User: A tyrosine stands out in a largely helical, hydrophobic site on this target, a TetR repressor C-terminal domain-containing protein from an unclassified Amycolatopsis.

Target: MGVCSVVPEAPPRERVLALVRAFREALLTHRDGARVYAGTHATGPNTLGLAGSLVGALREAGFDAVAALEKALLLMHFTTGHVLEEQAATGGEAYSHLSEVGEHFTTMNYADLFERGIRLMTTDLR

Starting minibinder, 64 residues: QSNQTRKDAREFVAESSLQFLKMVRDGKIKYDINSEDGKELAKFIMENASEEARAELIEILKEQ

How do they meet?

Model: That tyrosine is the target's Y37. The binder's first helix lies against it and its nonpolar neighbours, while the second reaches the target's loop around H30 and R31. All structures and outcomes here come from computed comparisons of interfaces, not from measurements. Each variant edits the incumbent, the best binder so far.

User: Could Q1→M + N34→K cost the binder some grip?

Model: No, the predicted grip tightens, and this becomes the incumbent. Q1 has no steady contact, whereas M1 rests on the target's A18, R21 and A22. Binder position 34 makes no lasting contact either way. Methionine's greasy chain is a plausible cause, but neither edit is tested alone.

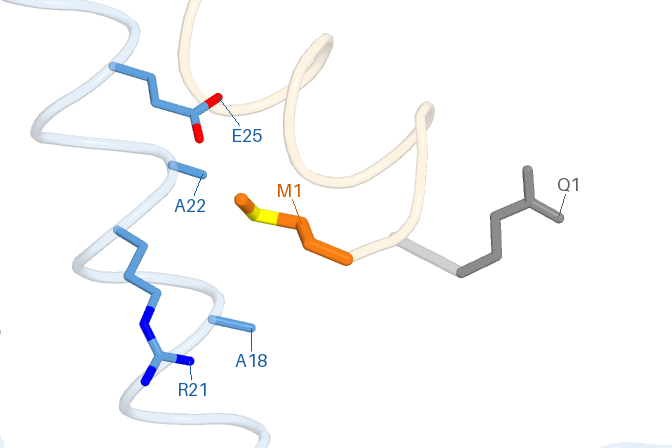
Q1→M near target A18, R21 and A22, with the old side chain gray, the new orange and the target blue. The close-ups each come from a single predicted structure, whose polar contacts are dashed; only those that persist from model to model count as bonds in the text.

User: Determine whether binding rises after V13→I.

Model: No, predicted binding falls. Isoleucine keeps valine's contacts with target F23, A26 and L27 and adds Y37, while binder S16 gains a hydrogen bond to target T40. The contacts don't explain the drop, though the larger side chain may fit awkwardly.

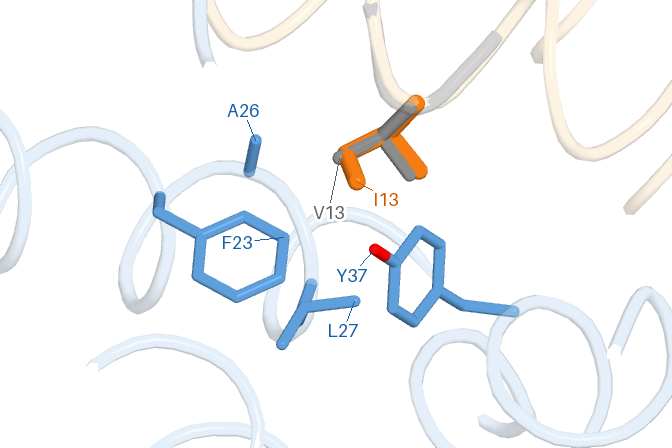
V13→I beside target F23, A26, L27 and Y37.

User: With F12→S, does the binder become less sticky?

Model: Yes, less sticky in the prediction. The phenylalanine ring nestles among target F23, Y37, L50 and M76. Serine reaches only L50, probably leaving a hydrophobic pocket underfilled.

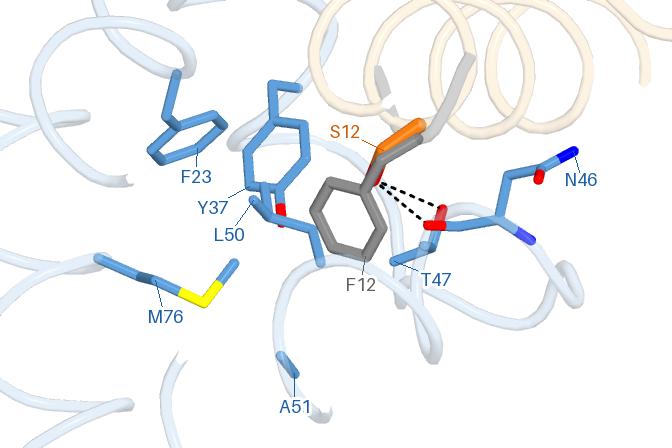
F12→S among target F23, Y37, L50 and M76.

User: What happens to binding with F20→L?

Model: It likely goes down sharply. F20, on the first helix, covers target V36 and G39. With leucine, no reliable bound arrangement emerges, which suggests that hydrophobicity alone cannot replace the broad ring.

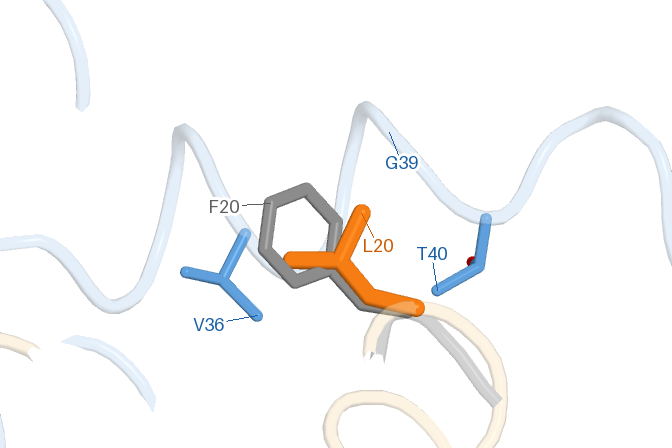
F20→L overlaid on the earlier pose, near target V36, G39 and T40.

User: Is S17→Y an upgrade over the incumbent?

Model: Yes, a predicted upgrade, and it is carried forward. Serine only grazes target V36. Tyrosine lies against target G33, V36 and Y37 and hydrogen-bonds to the G33 backbone. Glycine's lack of a side chain probably leaves room for a ring with a polar tip.

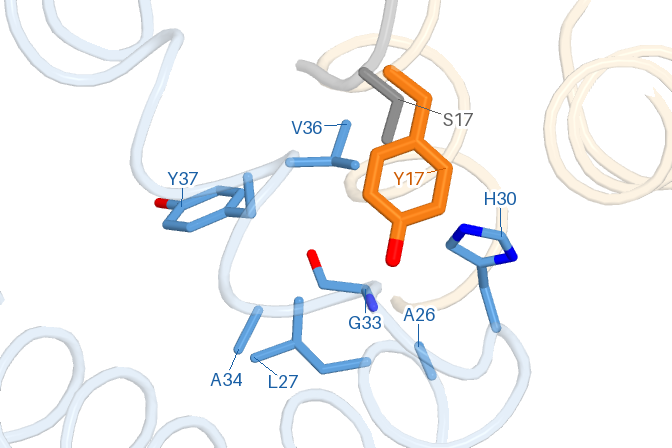
S17→Y beside target G33, V36 and Y37.

User: Could S16→D weaken the hold?

Model: Yes, the modelled hold loosens. Aspartate keeps serine's contact with target Y37 and adds a hydrogen bond to it. Binder R10, F12 and F20 pick up contacts too, but F12 loses target F23, Y37 and M76. That disturbed pocket may outweigh the gains.

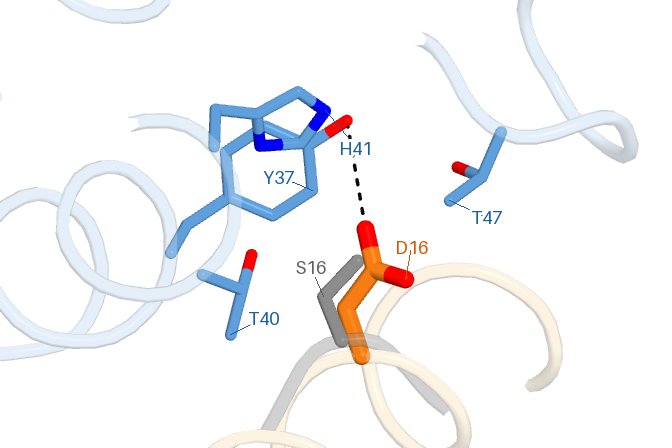
S16→D near target Y37 and T40.

User: Determine whether binding rises after A9→G.

Model: No, it is predicted to fall. Alanine's methyl sits on target A22, while glycine merely brushes A22, A26 and L50. Binder D37 gains a backbone hydrogen bond to target H30, but lost packing and a floppier first helix probably matter more.

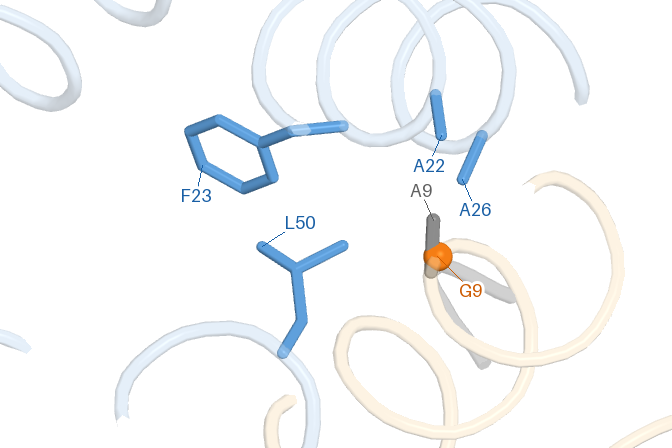
A9→G facing target A22, A26 and L50.

User: Does F12→Y make the binder less sticky?

Model: No, it is predicted to be about equally sticky, so F12 stays. Tyrosine retains target F23, Y37, L50 and M76, adding contact with T47 and a hydrogen bond to Y37. The ring seems to do the work, with the hydroxyl bringing no clear benefit.

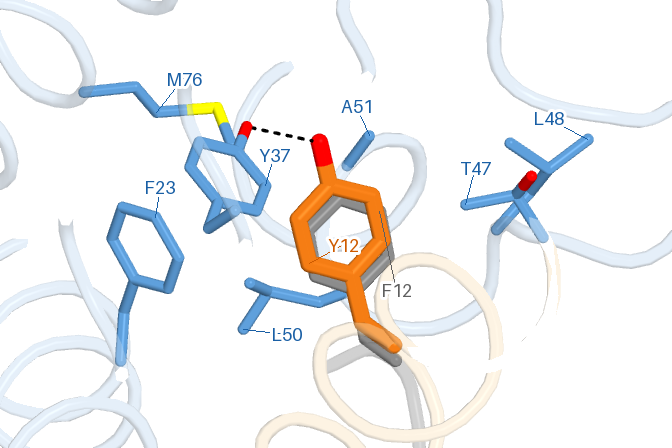
F12→Y among target F23, Y37, T47, L50 and M76.

User: What happens with R10→T + S16→M?

Model: Binding likely drops a long way. R10 leans on target A26, which threonine hardly reaches. M16 extends beyond target Y37 to T40 and T47, with a backbone hydrogen bond to T40, and binder F12 also gains T47. Lost arginine packing or crowding by methionine could be responsible, but the pair cannot be separated.

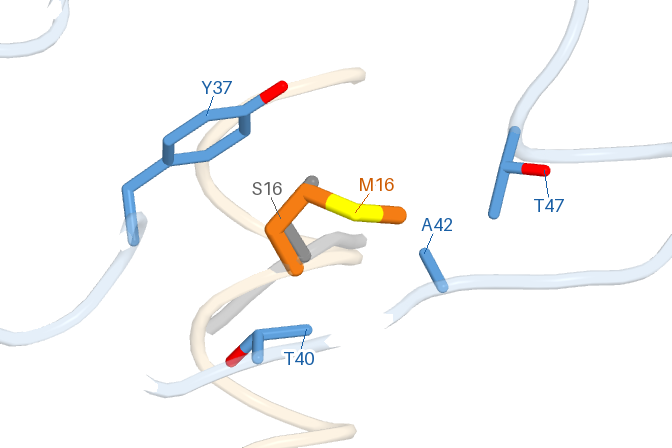
S16→M near target Y37, T40 and T47.

User: Is Y17→H an upgrade?

Model: No, computationally it is a sideways move, and Y17 remains. Histidine keeps the packing on target G33, V36 and Y37, adds H30, and hydrogen-bonds to H30 instead of the G33 backbone. Binder F20 and F44 gain target G39 and H30, respectively. Either polar ring appears to suit this spot.

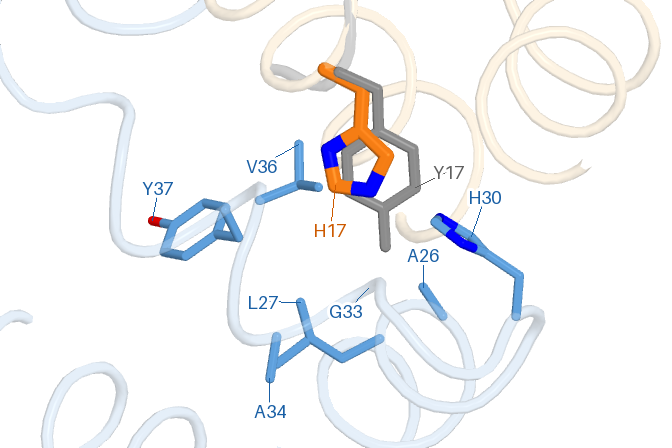
Y17→H beside target H30, G33, V36 and Y37.

User: Could F12→M cost some grip?

Model: Yes, the predicted grip slackens. Methionine still meets target F23, L50 and M76 but loses Y37. Since phenylalanine and tyrosine both reach that residue and fare better, aromatic packing against it may be important.

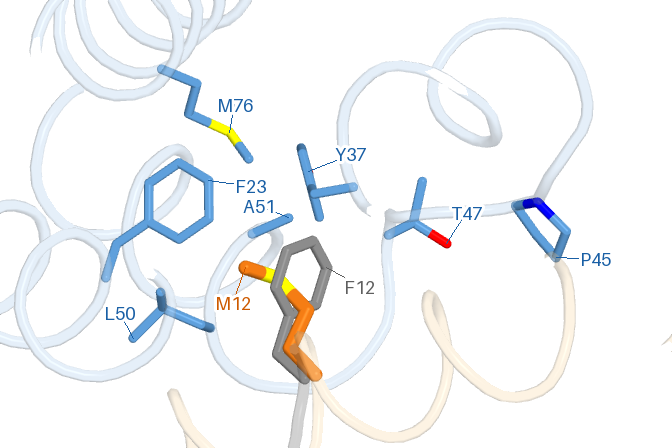
F12→M among target F23, Y37, L50 and M76.

User: Determine whether binding rises after L41→A + F44→R.

Model: No, predicted binding falls steeply. On the second helix, L41 presses against target H30 and V36, and F44 against T29. The variant has no dependable docking position. Losing two hydrophobic side chains could explain that, though this result cannot apportion the blame.

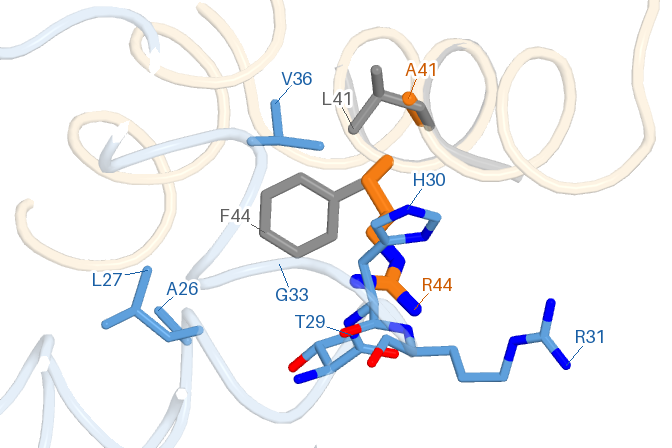
L41→A + F44→R overlaid on the earlier pose, near target T29, H30 and V36.

User: With E40→Y, does the binder become less sticky?

Model: Yes, far less, by prediction. Glutamate only skims target H30, while tyrosine packs against it. Binder F12 and M23 gain target T47 and T40, respectively, and binder D37 gains a backbone hydrogen bond to H30. These gains leave the loss unexplained, although removing a negative charge near target R31 might contribute.

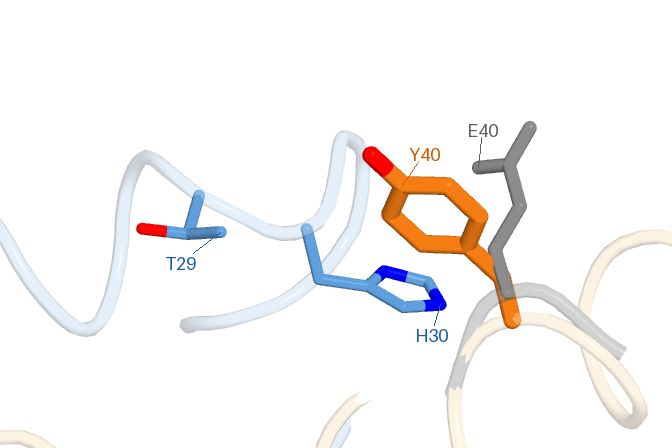
E40→Y near target T29 and H30.

User: What happens with L41→A alone?

Model: Binding likely goes down sharply. Without leucine against target H30 and V36, the binder again has no trustworthy placement. This edit therefore suffices for a large loss, perhaps because leucine seats the second helix. The effect of F44→R alone remains unknown.

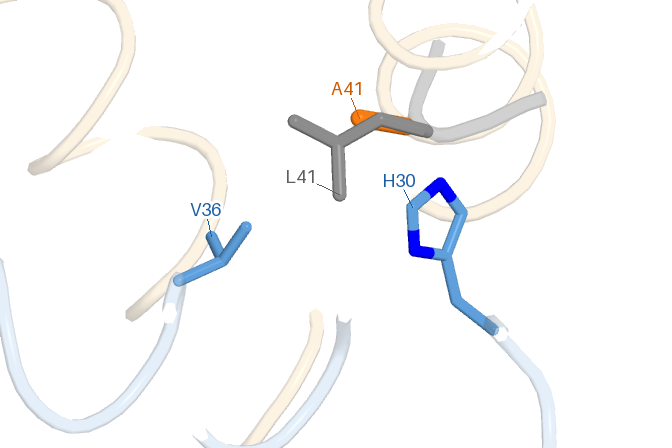
L41→A near target H30 and V36.

User: Is D37→P an upgrade over the incumbent?

Model: Yes, a predicted upgrade, and it becomes the incumbent. The binder trades aspartate's salt bridge with target R31 for proline packing on R31 and a backbone hydrogen bond to H30. Binder F20 also gains target T40. Proline may steady this part of the second helix, and it removes a negative charge near target D32.

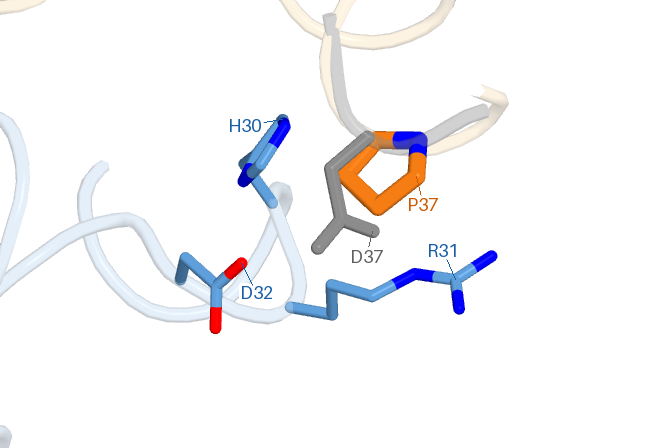
D37→P beside target H30, R31 and D32.

User: Could F12→D + P37→E loosen the grip?

Model: Yes, the predicted grip weakens greatly. Binder D12 gives up target F23, Y37 and M76, touching L48, G49 and L50 and hydrogen-bonding to the backbone of the last two. Binder E37 keeps proline's contacts but puts a like charge near target D32. Both the vacated pocket and the repulsion could hurt.

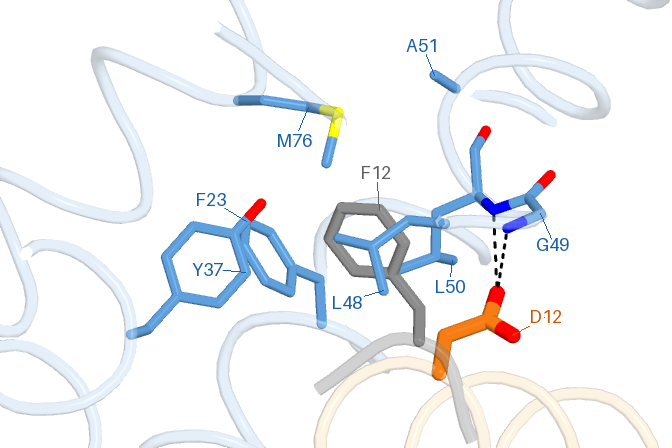
F12→D near target F23, Y37, L48, G49, L50 and M76.

User: Determine whether binding rises after F20→N.

Model: No, it falls in the model. Asparagine touches target V36 and T40 just as phenylalanine does, so the contacts alone give no reason. With leucine also faring poorly, the large flat ring is probably what counts.

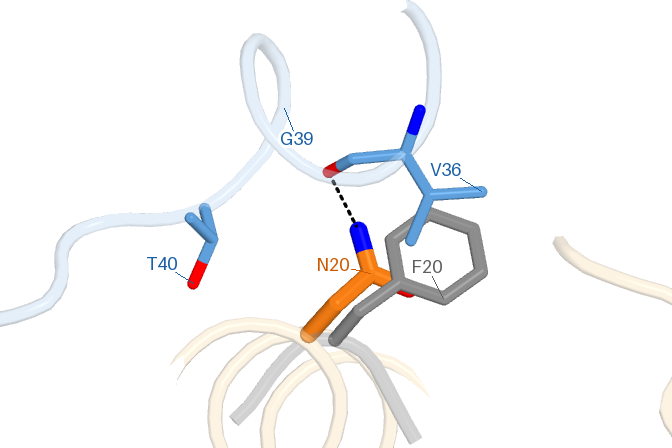
F20→N near target V36, G39 and T40.

User: Does Y31→R make the binder less sticky?

Model: Yes, much less sticky in the prediction. This binder loop residue goes from grazing target H30 and R35 to grazing D32 and V36. Meanwhile, binder P37 loses its hydrogen bond to H30 and its packing on R31. Tyrosine may support the geometry that positions the second helix.

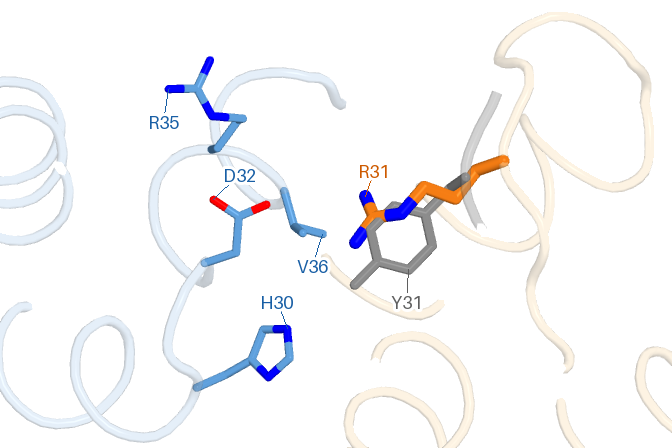
Y31→R near target H30, D32, R35 and V36.

User: Which design comes out best, and what does this target want?

Model: The best carries Q1→M + N34→K + S17→Y + D37→P. It is predicted to bind far better than the start, with a confidently modelled interface.

Final binder: MSNQTRKDAREFVAESYLQFLKMVRDGKIKYDIKSEPGKELAKFIMENASEEARAELIEILKEQ

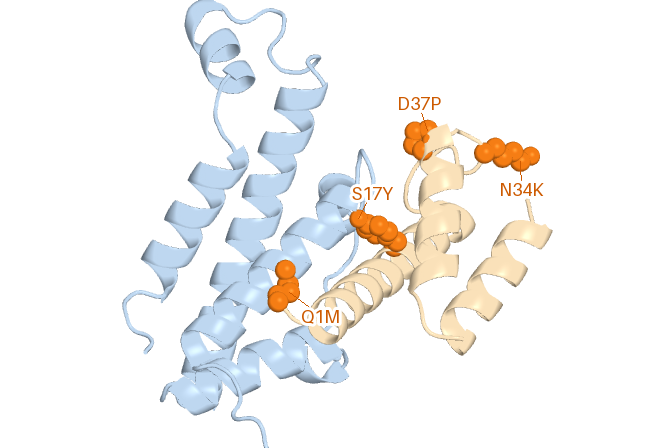
The final complex, target pale blue and binder pale orange, with side chains changed from the start as orange spheres.

The predictions favor three rings on the binder's first helix: phenylalanine or tyrosine at 12, in the pocket of target F23, Y37, L50 and M76; tyrosine or histidine at 17, over target G33; and phenylalanine at 20, on target V36 and T40. Between them, the binder's modest A9, V13 and S16 fare better than the replacements tried. M1 adds packing, though its benefit is not isolated.

On the second helix, the predictions favor L41 against target H30 and V36, P37 against target R31, and E40, which forms a salt bridge with R31 in the final model. Binder Y31 is worth keeping despite its faint contact.

They disfavor replacing the rings at binder positions 12 and 20 with nonaromatic side chains, shrinking L41, or placing aspartate at 16. Extra contacts alone are a poor guide, since several variants gain them and still lose predicted binding.